The starting design is a 68-residue minibinder with two helices, and its target is an SCP2 domain-containing protein from the Asgard group. Every structure and binding outcome here comes from computer prediction rather than measurement.

Target sequence: MAKFATQEWADQYVKAINDNKNYKEAAGPSGFPPNGWEGDFIFEIEPSGPVSDKITMWIGLYHGDCTGAKILDEGEKWKLLKPGEEKSGDIDYEVEFVYSAKYDSWVKILKKELDPIRALLSGQAKLQGDMAKVMRATKAAQELVNSTTMFETEFW

Starting binder sequence: MKTSEQLDRELDAVIRAILKVANILKNNPDMSPERRAELEEKLDRLMAEQMDLIERVIEAMARERAAQ

Computed backbone of the complex, before any changes:
């Protein structure tokens, strides 16, 4: 059991995603979008309820694999890439998307009470990056949430 | 049988429709309960259609790979 949005939780999440054959199928080279999913995320857990400070998590996603996940400290820098911009390697975490929601909404998502795509459509979550690309990956997004049920989460 | 390209274009149209309905719902919090229910039902139908099209694009791509 790991507390949500801690590094211990993130490490278990990486393992769960890489063990999830349904995610691999949905986001891998034979899945949709064609040739697989390529796009790293910053997840922002905005303050609400028991969480008083924003928590920032980086996650790397490439062709059905999770390449890592990290809870970022204040000294760690990240950058949202512009459309068509290639990673320079000058910033530790260069991402294509930022997905942001209040902690209470994240809890609903992990409990499968709120679909992450529906959260965007209702405004309970916000996306920076290509919305249409994320919309096409609805099945993969569902499997990323399903991966959180493969281990035990302690909520704050 | 539709090609993966034809199905992908239909998927794009459905995604645009979903985003349009979602924006109407978000931008008009004071709409009548009847109108809100109508739009929410339409959104549910469009999202189901989106999922069907995603599966059909994947199936079409598999057929096309096997036929090359």
């Amino acid at each position: 059991m790991a507390k949500f949005a801690t590094q211990e939780w993130a490490d278990q999440y990486v393992k769960a995603i890489n063990d999830n054959k349904n995610y691999k199928e949905a986001a891998g080279p034979s899945g949709f979008p064609p040739n697989g999913w390529e796009g790293d995320f910053i997840f922002e857990i905005e303050p609400s309820g028991p969480v008083s400070d924003k928590i920032t998590m980086w996650i790397g996603l490439y062709h059905g694999d999770c390449t890592g996940a990290k809870i970022l400290d204040e000294g760690e820098k990240w950058k949202l890439l512009k459309p068509g911009e290639e990673k320079s390697g000058d910033i530790d975490y260069e991402v294509e998307f930022v997905y942001s929601a209040k902690y209470d909404s994240w809890v609903k998502i992990l409990k499968k009470e709120l679909d992450p795509i529906r959260a965007l459509l209702s405004g309970q979550a916000k996306l920076q990056g290509d919305m249409a690309k994320v919309m096409r990956a609805t099945k993969a997004a569902q499997e990323l949430v399903n991966s959180t049920t493969m281990f035990e989460t302690e909520f704050w | 049988m539709k090609t993966s390209e034809q199905l992908d274009r239909e998927l794009d149209a459905v995604i645009r429709a979903i985003l349009k309905v979602a924006n109407i719902l978000k931008n008009n919090p004071d709409m009548s309960p009847e109108r809100r229910a109508e739009l929410e039902e339409k959104l549910d139908r469009l999202m189901a259609e989106q999922m069907d099209l995603i599966e059909r694009v994947i199936e079409a791509m598999a057929r096309e790979r096997a036929a090359q």

The binder's first helix lays I15, I18, L19 and A22 against a hydrophobic patch formed by the target's L121, M131 and M135. Its second helix adds M47, Q50 and M51, which together reach from target R118 to K139. Binder D8 and D12 form salt bridges with target R136, and binder D44 forms one with target R118. At one end, binder L11, I54, V57 and I58 gather around F32 in a target loop.

Each round makes a change to the parent, the best design so far.

## Round 1: R65Q

Binder R65, late in the second helix, only grazes target S30. Is R65Q predicted to be deleterious to binding?

Result: No, it is neutral, and the parent stays. Glutamine makes no lasting contact with the target, which suggests that the arginine's charge and reach contribute little here.

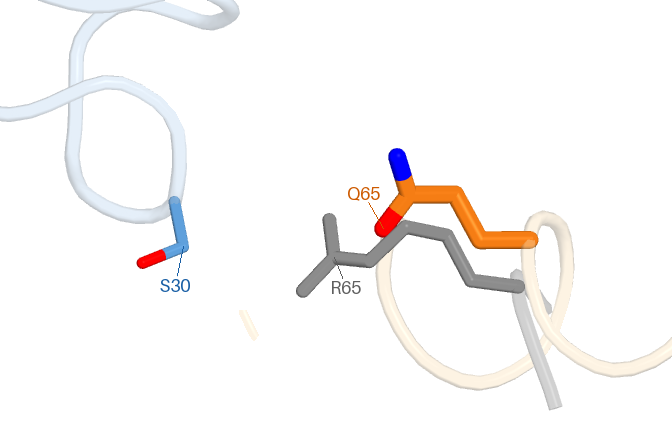
R65Q near target S30, with the old side chain in gray, the new one in orange and target residues in blue. Only one of the repeated predictions is pictured each time, with dashes for its possible hydrogen bonds; a bond that most other predictions lack is treated as absent in the text.

## Round 2: I58G

Binder I58, in the second helix, rests against target F32. True or false: the I58G variant would outperform the parent in predicted binding.

Result: False, the two would tie, so I58 remains. Glycine just brushes target S30. Binder L11, I54 and V57 also leave F32, while L11 finds target R136 and M61 finds target P33. These substitute contacts may offset the loss.

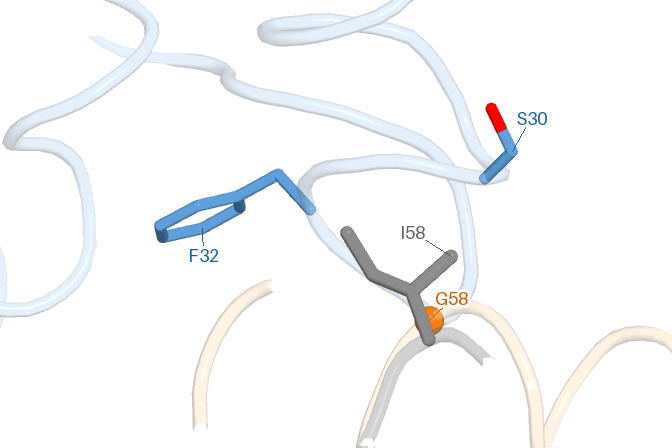
I58G with target S30 and F32.

## Round 3: I15F

Binder I15 sits in the first helix against target M135 and R136. Should we expect tighter or looser binding after I15F?

Result: Much looser in the model, and the change is dropped. Phenylalanine touches target M131, A132 and M135, but binder L19 loses target M131, and binder K26 loses target L121 and S122. The ring is probably too bulky, disturbing the fit further along the helix.

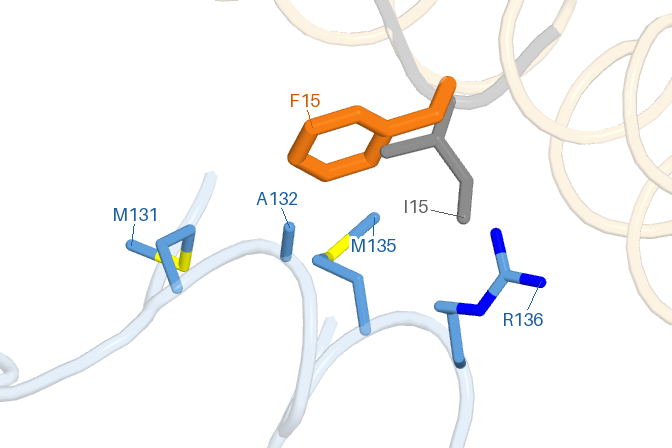
I15F among target M131, A132, M135 and R136.

## Round 4: I54A

Binder I54, in the second helix, also leans on target F32. Good or bad for predicted binding: I54A?

Result: Neither good nor bad, so the parent stands. Alanine holds no steady contact, and the rest of the cluster lets go of F32, with binder I58 turning to target G31 and P33. As in round 2, the loop seems able to settle against the binder in more than one way.

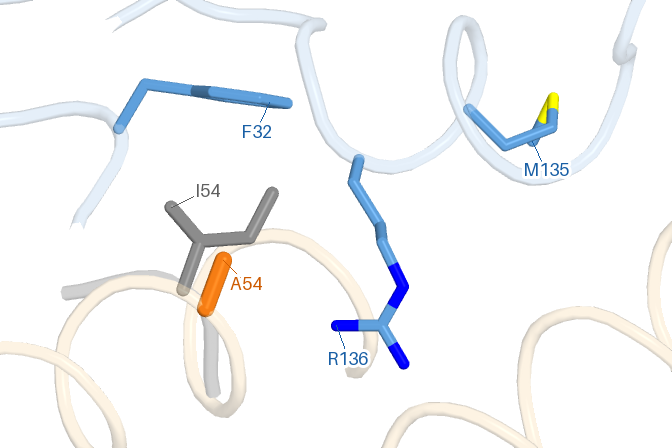
I54A with target F32, M135 and R136.

## Round 5: M1G

Binder M1 lies in the loop at the start of the chain, without stable contact with the target. Does M1G raise, lower or preserve predicted binding?

Result: It preserves it, and the parent is kept. Glycine makes no stable contact either, as expected for a position away from the interface.

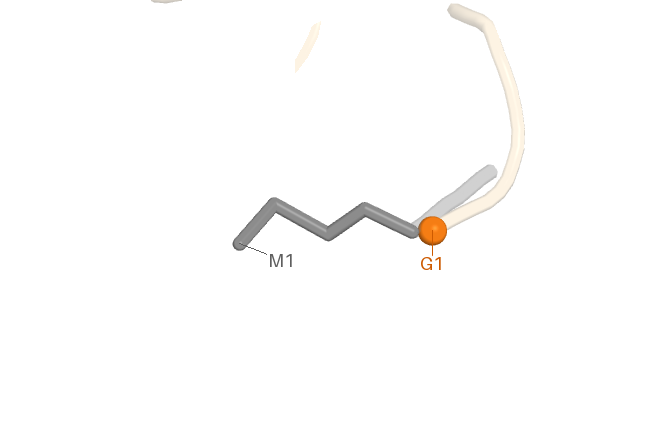
M1G, with no target residue near enough to show.

## Round 6: R65N

Binder R65, lightly touching target S30, now becomes asparagine. Does the model find R65N deleterious to binding?

Result: No, it is neutral, and R65 stays. Like glutamine, asparagine does not engage the target. Both amides apparently give up little at this edge of the site.

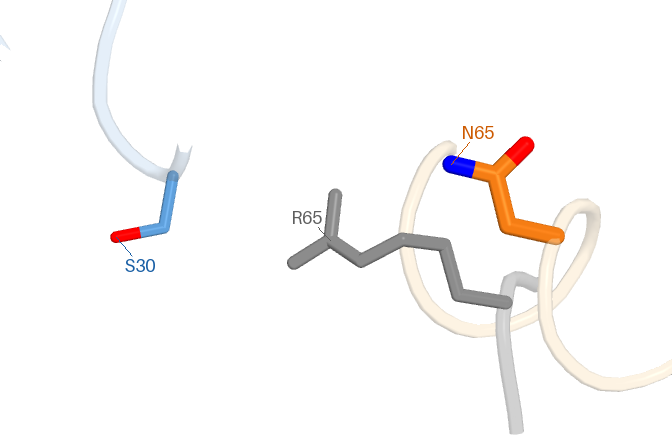
R65N near target S30.

## Round 7: L43F

Binder L43, in the second helix, makes only glancing contact with target L121. True or false: the L43F variant is predicted to bind better than the parent.

Result: False, it would underperform, and it is set aside. Phenylalanine does settle against L121, and binder E55 gains a salt bridge with target K139, but binder K26 loses its contact with L121. The ring may crowd an already occupied surface, so a new contact need not be a net gain.

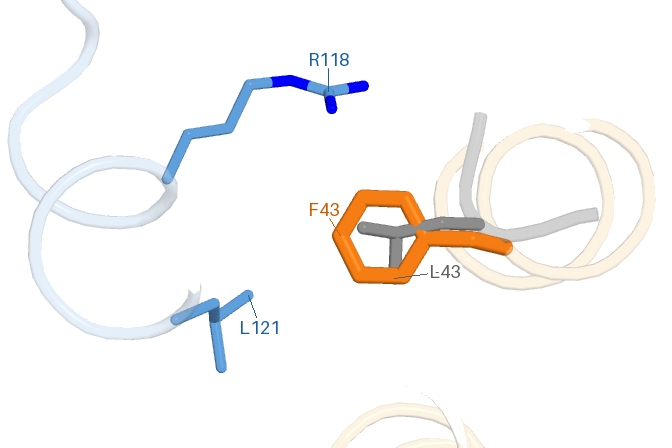
L43F with target R118 and L121.

## Round 8: D8L

Binder D8, early in the first helix, forms a salt bridge with target R136. Tighter or looser predicted binding after D8L?

Result: Tighter, and this variant becomes the parent. Leucine gives up the salt bridge and rests on target P33. Binder L11, I54 and V57 leave target F32. Meanwhile binder L11 meets target R136, I15 reaches target A132, and E55 pairs with target K139.

Proline's nonpolar ring is a natural partner for leucine, and binder D12 still balances the charge of target R136. A second acid there is plausibly worth less than the added hydrophobic contact.

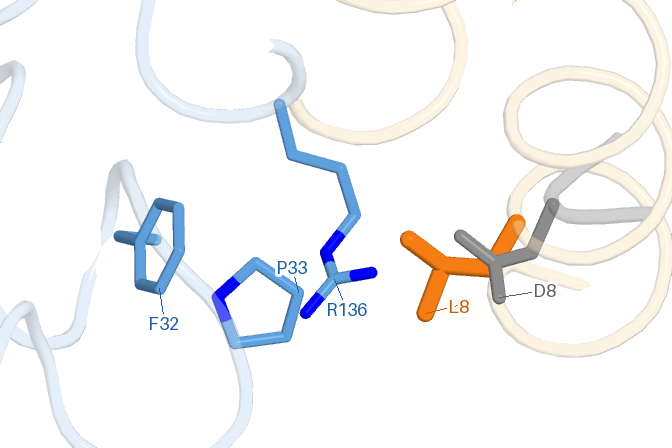
D8L with target F32, P33 and R136.

## Round 9: A22S

Binder A22, in the first helix, holds its methyl group against target L121. Is A22S good or bad for modelled binding?

Result: Very bad, and alanine is retained. The variant yields no reliable bound arrangement, so its contacts cannot explain the result. One possibility is that serine's hydroxyl would have to shed water against a leucine that offers no hydrogen bond in return.

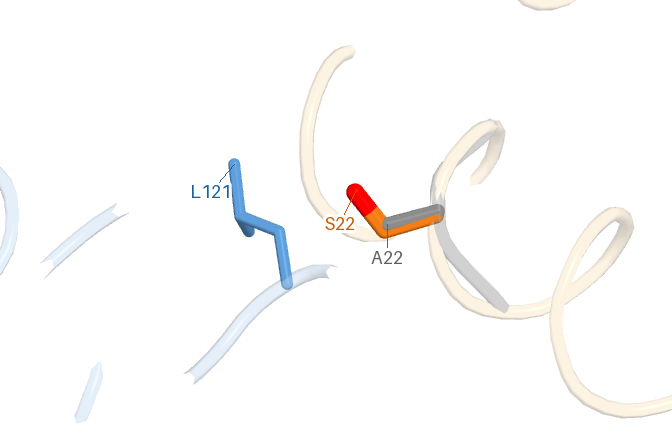
A22S overlaid on the parent's pose, beside target L121.

## Round 10: Q50H

Binder Q50, in the second helix, hydrogen-bonds to target T138 and to the backbone of target M135. Does Q50H raise, lower or preserve computed binding?

Result: It raises it, and the new parent carries D8L+Q50H. Histidine keeps both hydrogen bonds and also lays its ring against T138. The gain likely comes from adding close packing without sacrificing either polar partner.

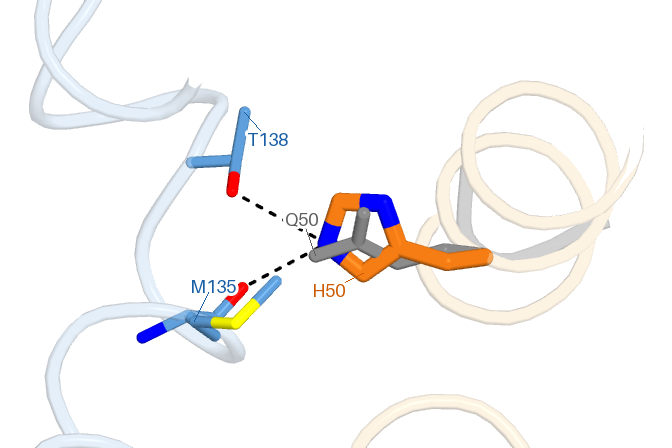
Q50H with target M135 and T138.

## Round 11: I18Y

Binder I18, in the first helix, spans target L121 and M135. Is I18Y expected to be deleterious to binding?

Result: Yes, strongly so, and it is discarded. Tyrosine touches the same two residues, but binder A22 loses target L121, and binder L11 and D12 both lose target R136. Losses on either side suggest that the large ring props the helix away from the target.

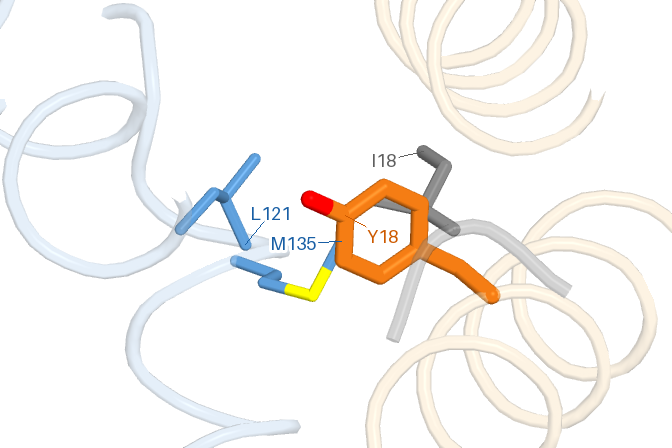
I18Y with target L121 and M135.

## Round 12: K26L

Binder K26, near the end of the first helix, lies against target L121 and S122. True or false: the K26L variant would beat the parent in modelled binding.

Result: False, they would tie, and lysine stays. Leucine keeps only the S122 contact. Far away, binder R65 trades a hydrogen bond to the backbone of target P29 for contact with target S30. A positive charge appears unnecessary at position 26.

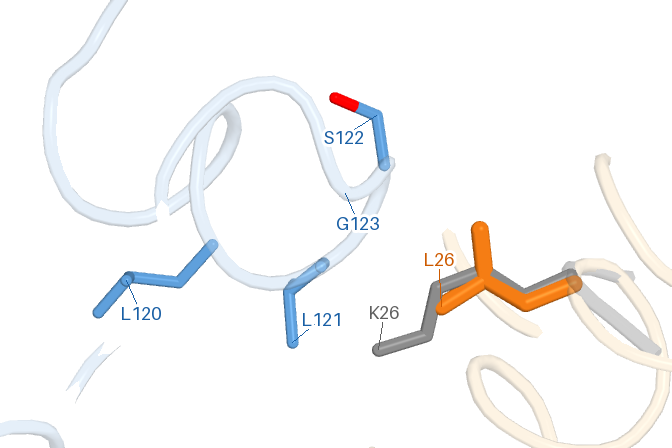
K26L beside target L120, L121, S122 and G123.

## Round 13: M47T

Binder M47, in the second helix, covers target R118 and L121. Does the model give tighter or looser binding after M47T?

Result: Far looser, so methionine remains. Threonine hardly reaches R118 and misses L121. Binder D44 loses its salt bridge with target R118, H50 its hydrogen bond to target T138, and K26 its contact with target L121. The short, polar side chain probably leaves a gap that unsettles its neighbors.

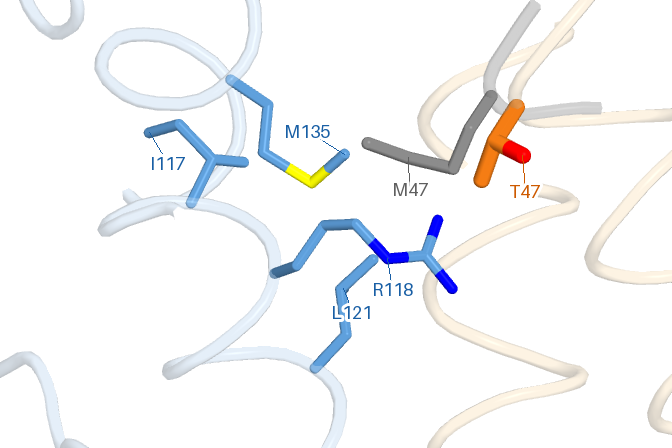
M47T among target I117, R118, L121 and M135.

## Round 14: A22M

Binder A22, tucked against target L121, now becomes methionine. Good or bad for predicted binding: A22M?

Result: Very bad, and the parent holds. Methionine touches L121, but binder I18 and K26 no longer do, and binder L11 loses target R136. Taken with A22S, this suggests that the position needs a side chain that is both small and nonpolar.

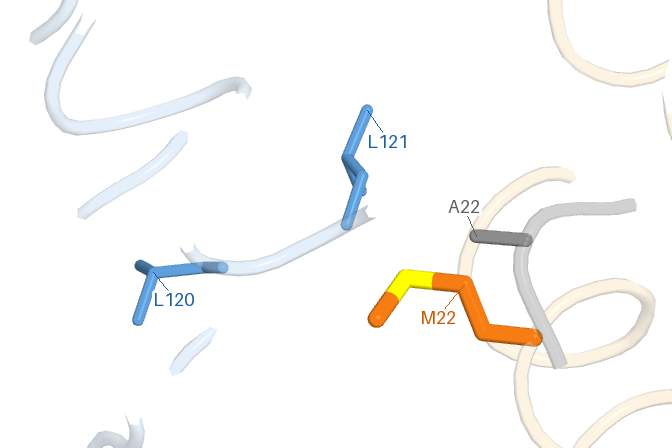
A22M with target L120 and L121.

## Round 15: K26R

Binder K26, resting on target L121 and S122, now becomes arginine. Is K26R predicted to raise, lower or preserve binding?

Result: It preserves it, leaving the parent in place. Arginine stays against S122 and hydrogen-bonds to the backbone of L121. With lysine, leucine and arginine faring alike, this position is probably exposed enough that a new hydrogen bond merely replaces one to water.

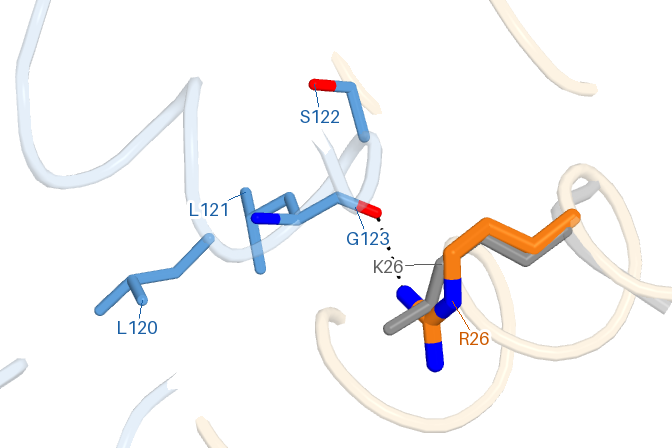
K26R beside target L120, L121, S122 and G123.

## Round 16: L11F

In the parent, binder L11 on the first helix leans against target R136. Is L11F deleterious to computed binding?

Result: Yes, severely, and it is not kept. Phenylalanine still meets R136, but binder L8 loses target P33, and binder R65 loses its hydrogen bond to the backbone of target P29. The ring may push away the target loop that carries both prolines.

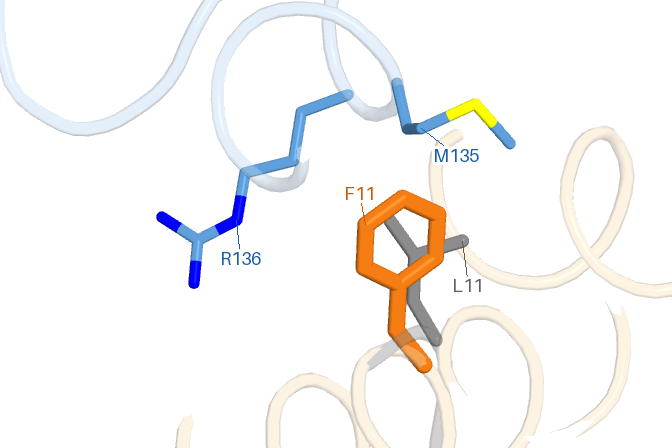
L11F with target M135 and R136.

## The resulting design

The best design overall carries D8L+Q50H. Its modelled interface is confident, and it is predicted to bind far better than the starting design.

Final binder sequence: MKTSEQLLRELDAVIRAILKVANILKNNPDMSPERRAELEEKLDRLMAEHMDLIERVIEAMARERAAQ

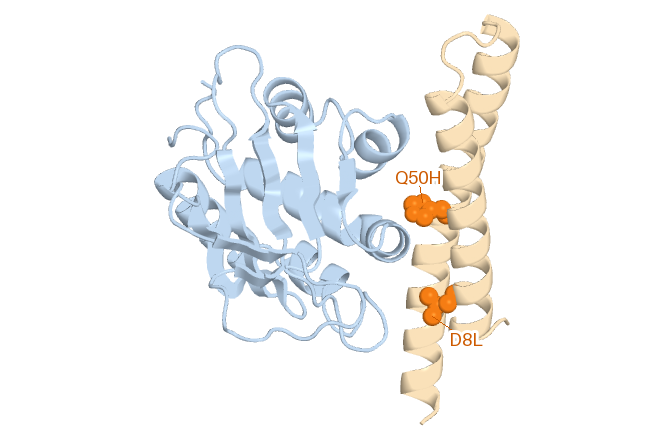
The final complex, with the target in pale blue, the binder in pale orange and the side chains that differ from the start as orange spheres.

## What this target wants

The predictions favor a close, nonpolar fit over the target's L121, M131 and M135. On the binder, that means isoleucine at 15 and 18, alanine at 22 and a long, flexible methionine at 47, accompanied by the untested L19. They also favor leucine at binder position 8 against target P33, leucine at 11 against target R136, and histidine at 50, which both hydrogen-bonds to and rests on target T138.

Salt bridges from binder D12, D44 and E55 to target R136, R118 and K139 surround this core, though none of the three is changed directly. Binder positions 1, 26, 54, 58 and 65 tolerate the changes tried, although all but 26 are tested only in the starting design.

The predictions argue against aromatic rings at binder positions 11, 15, 18 and 43, added bulk or polarity at 22, and a short, polar side chain at 47. They favor side chains that add contact while leaving the core's fit intact.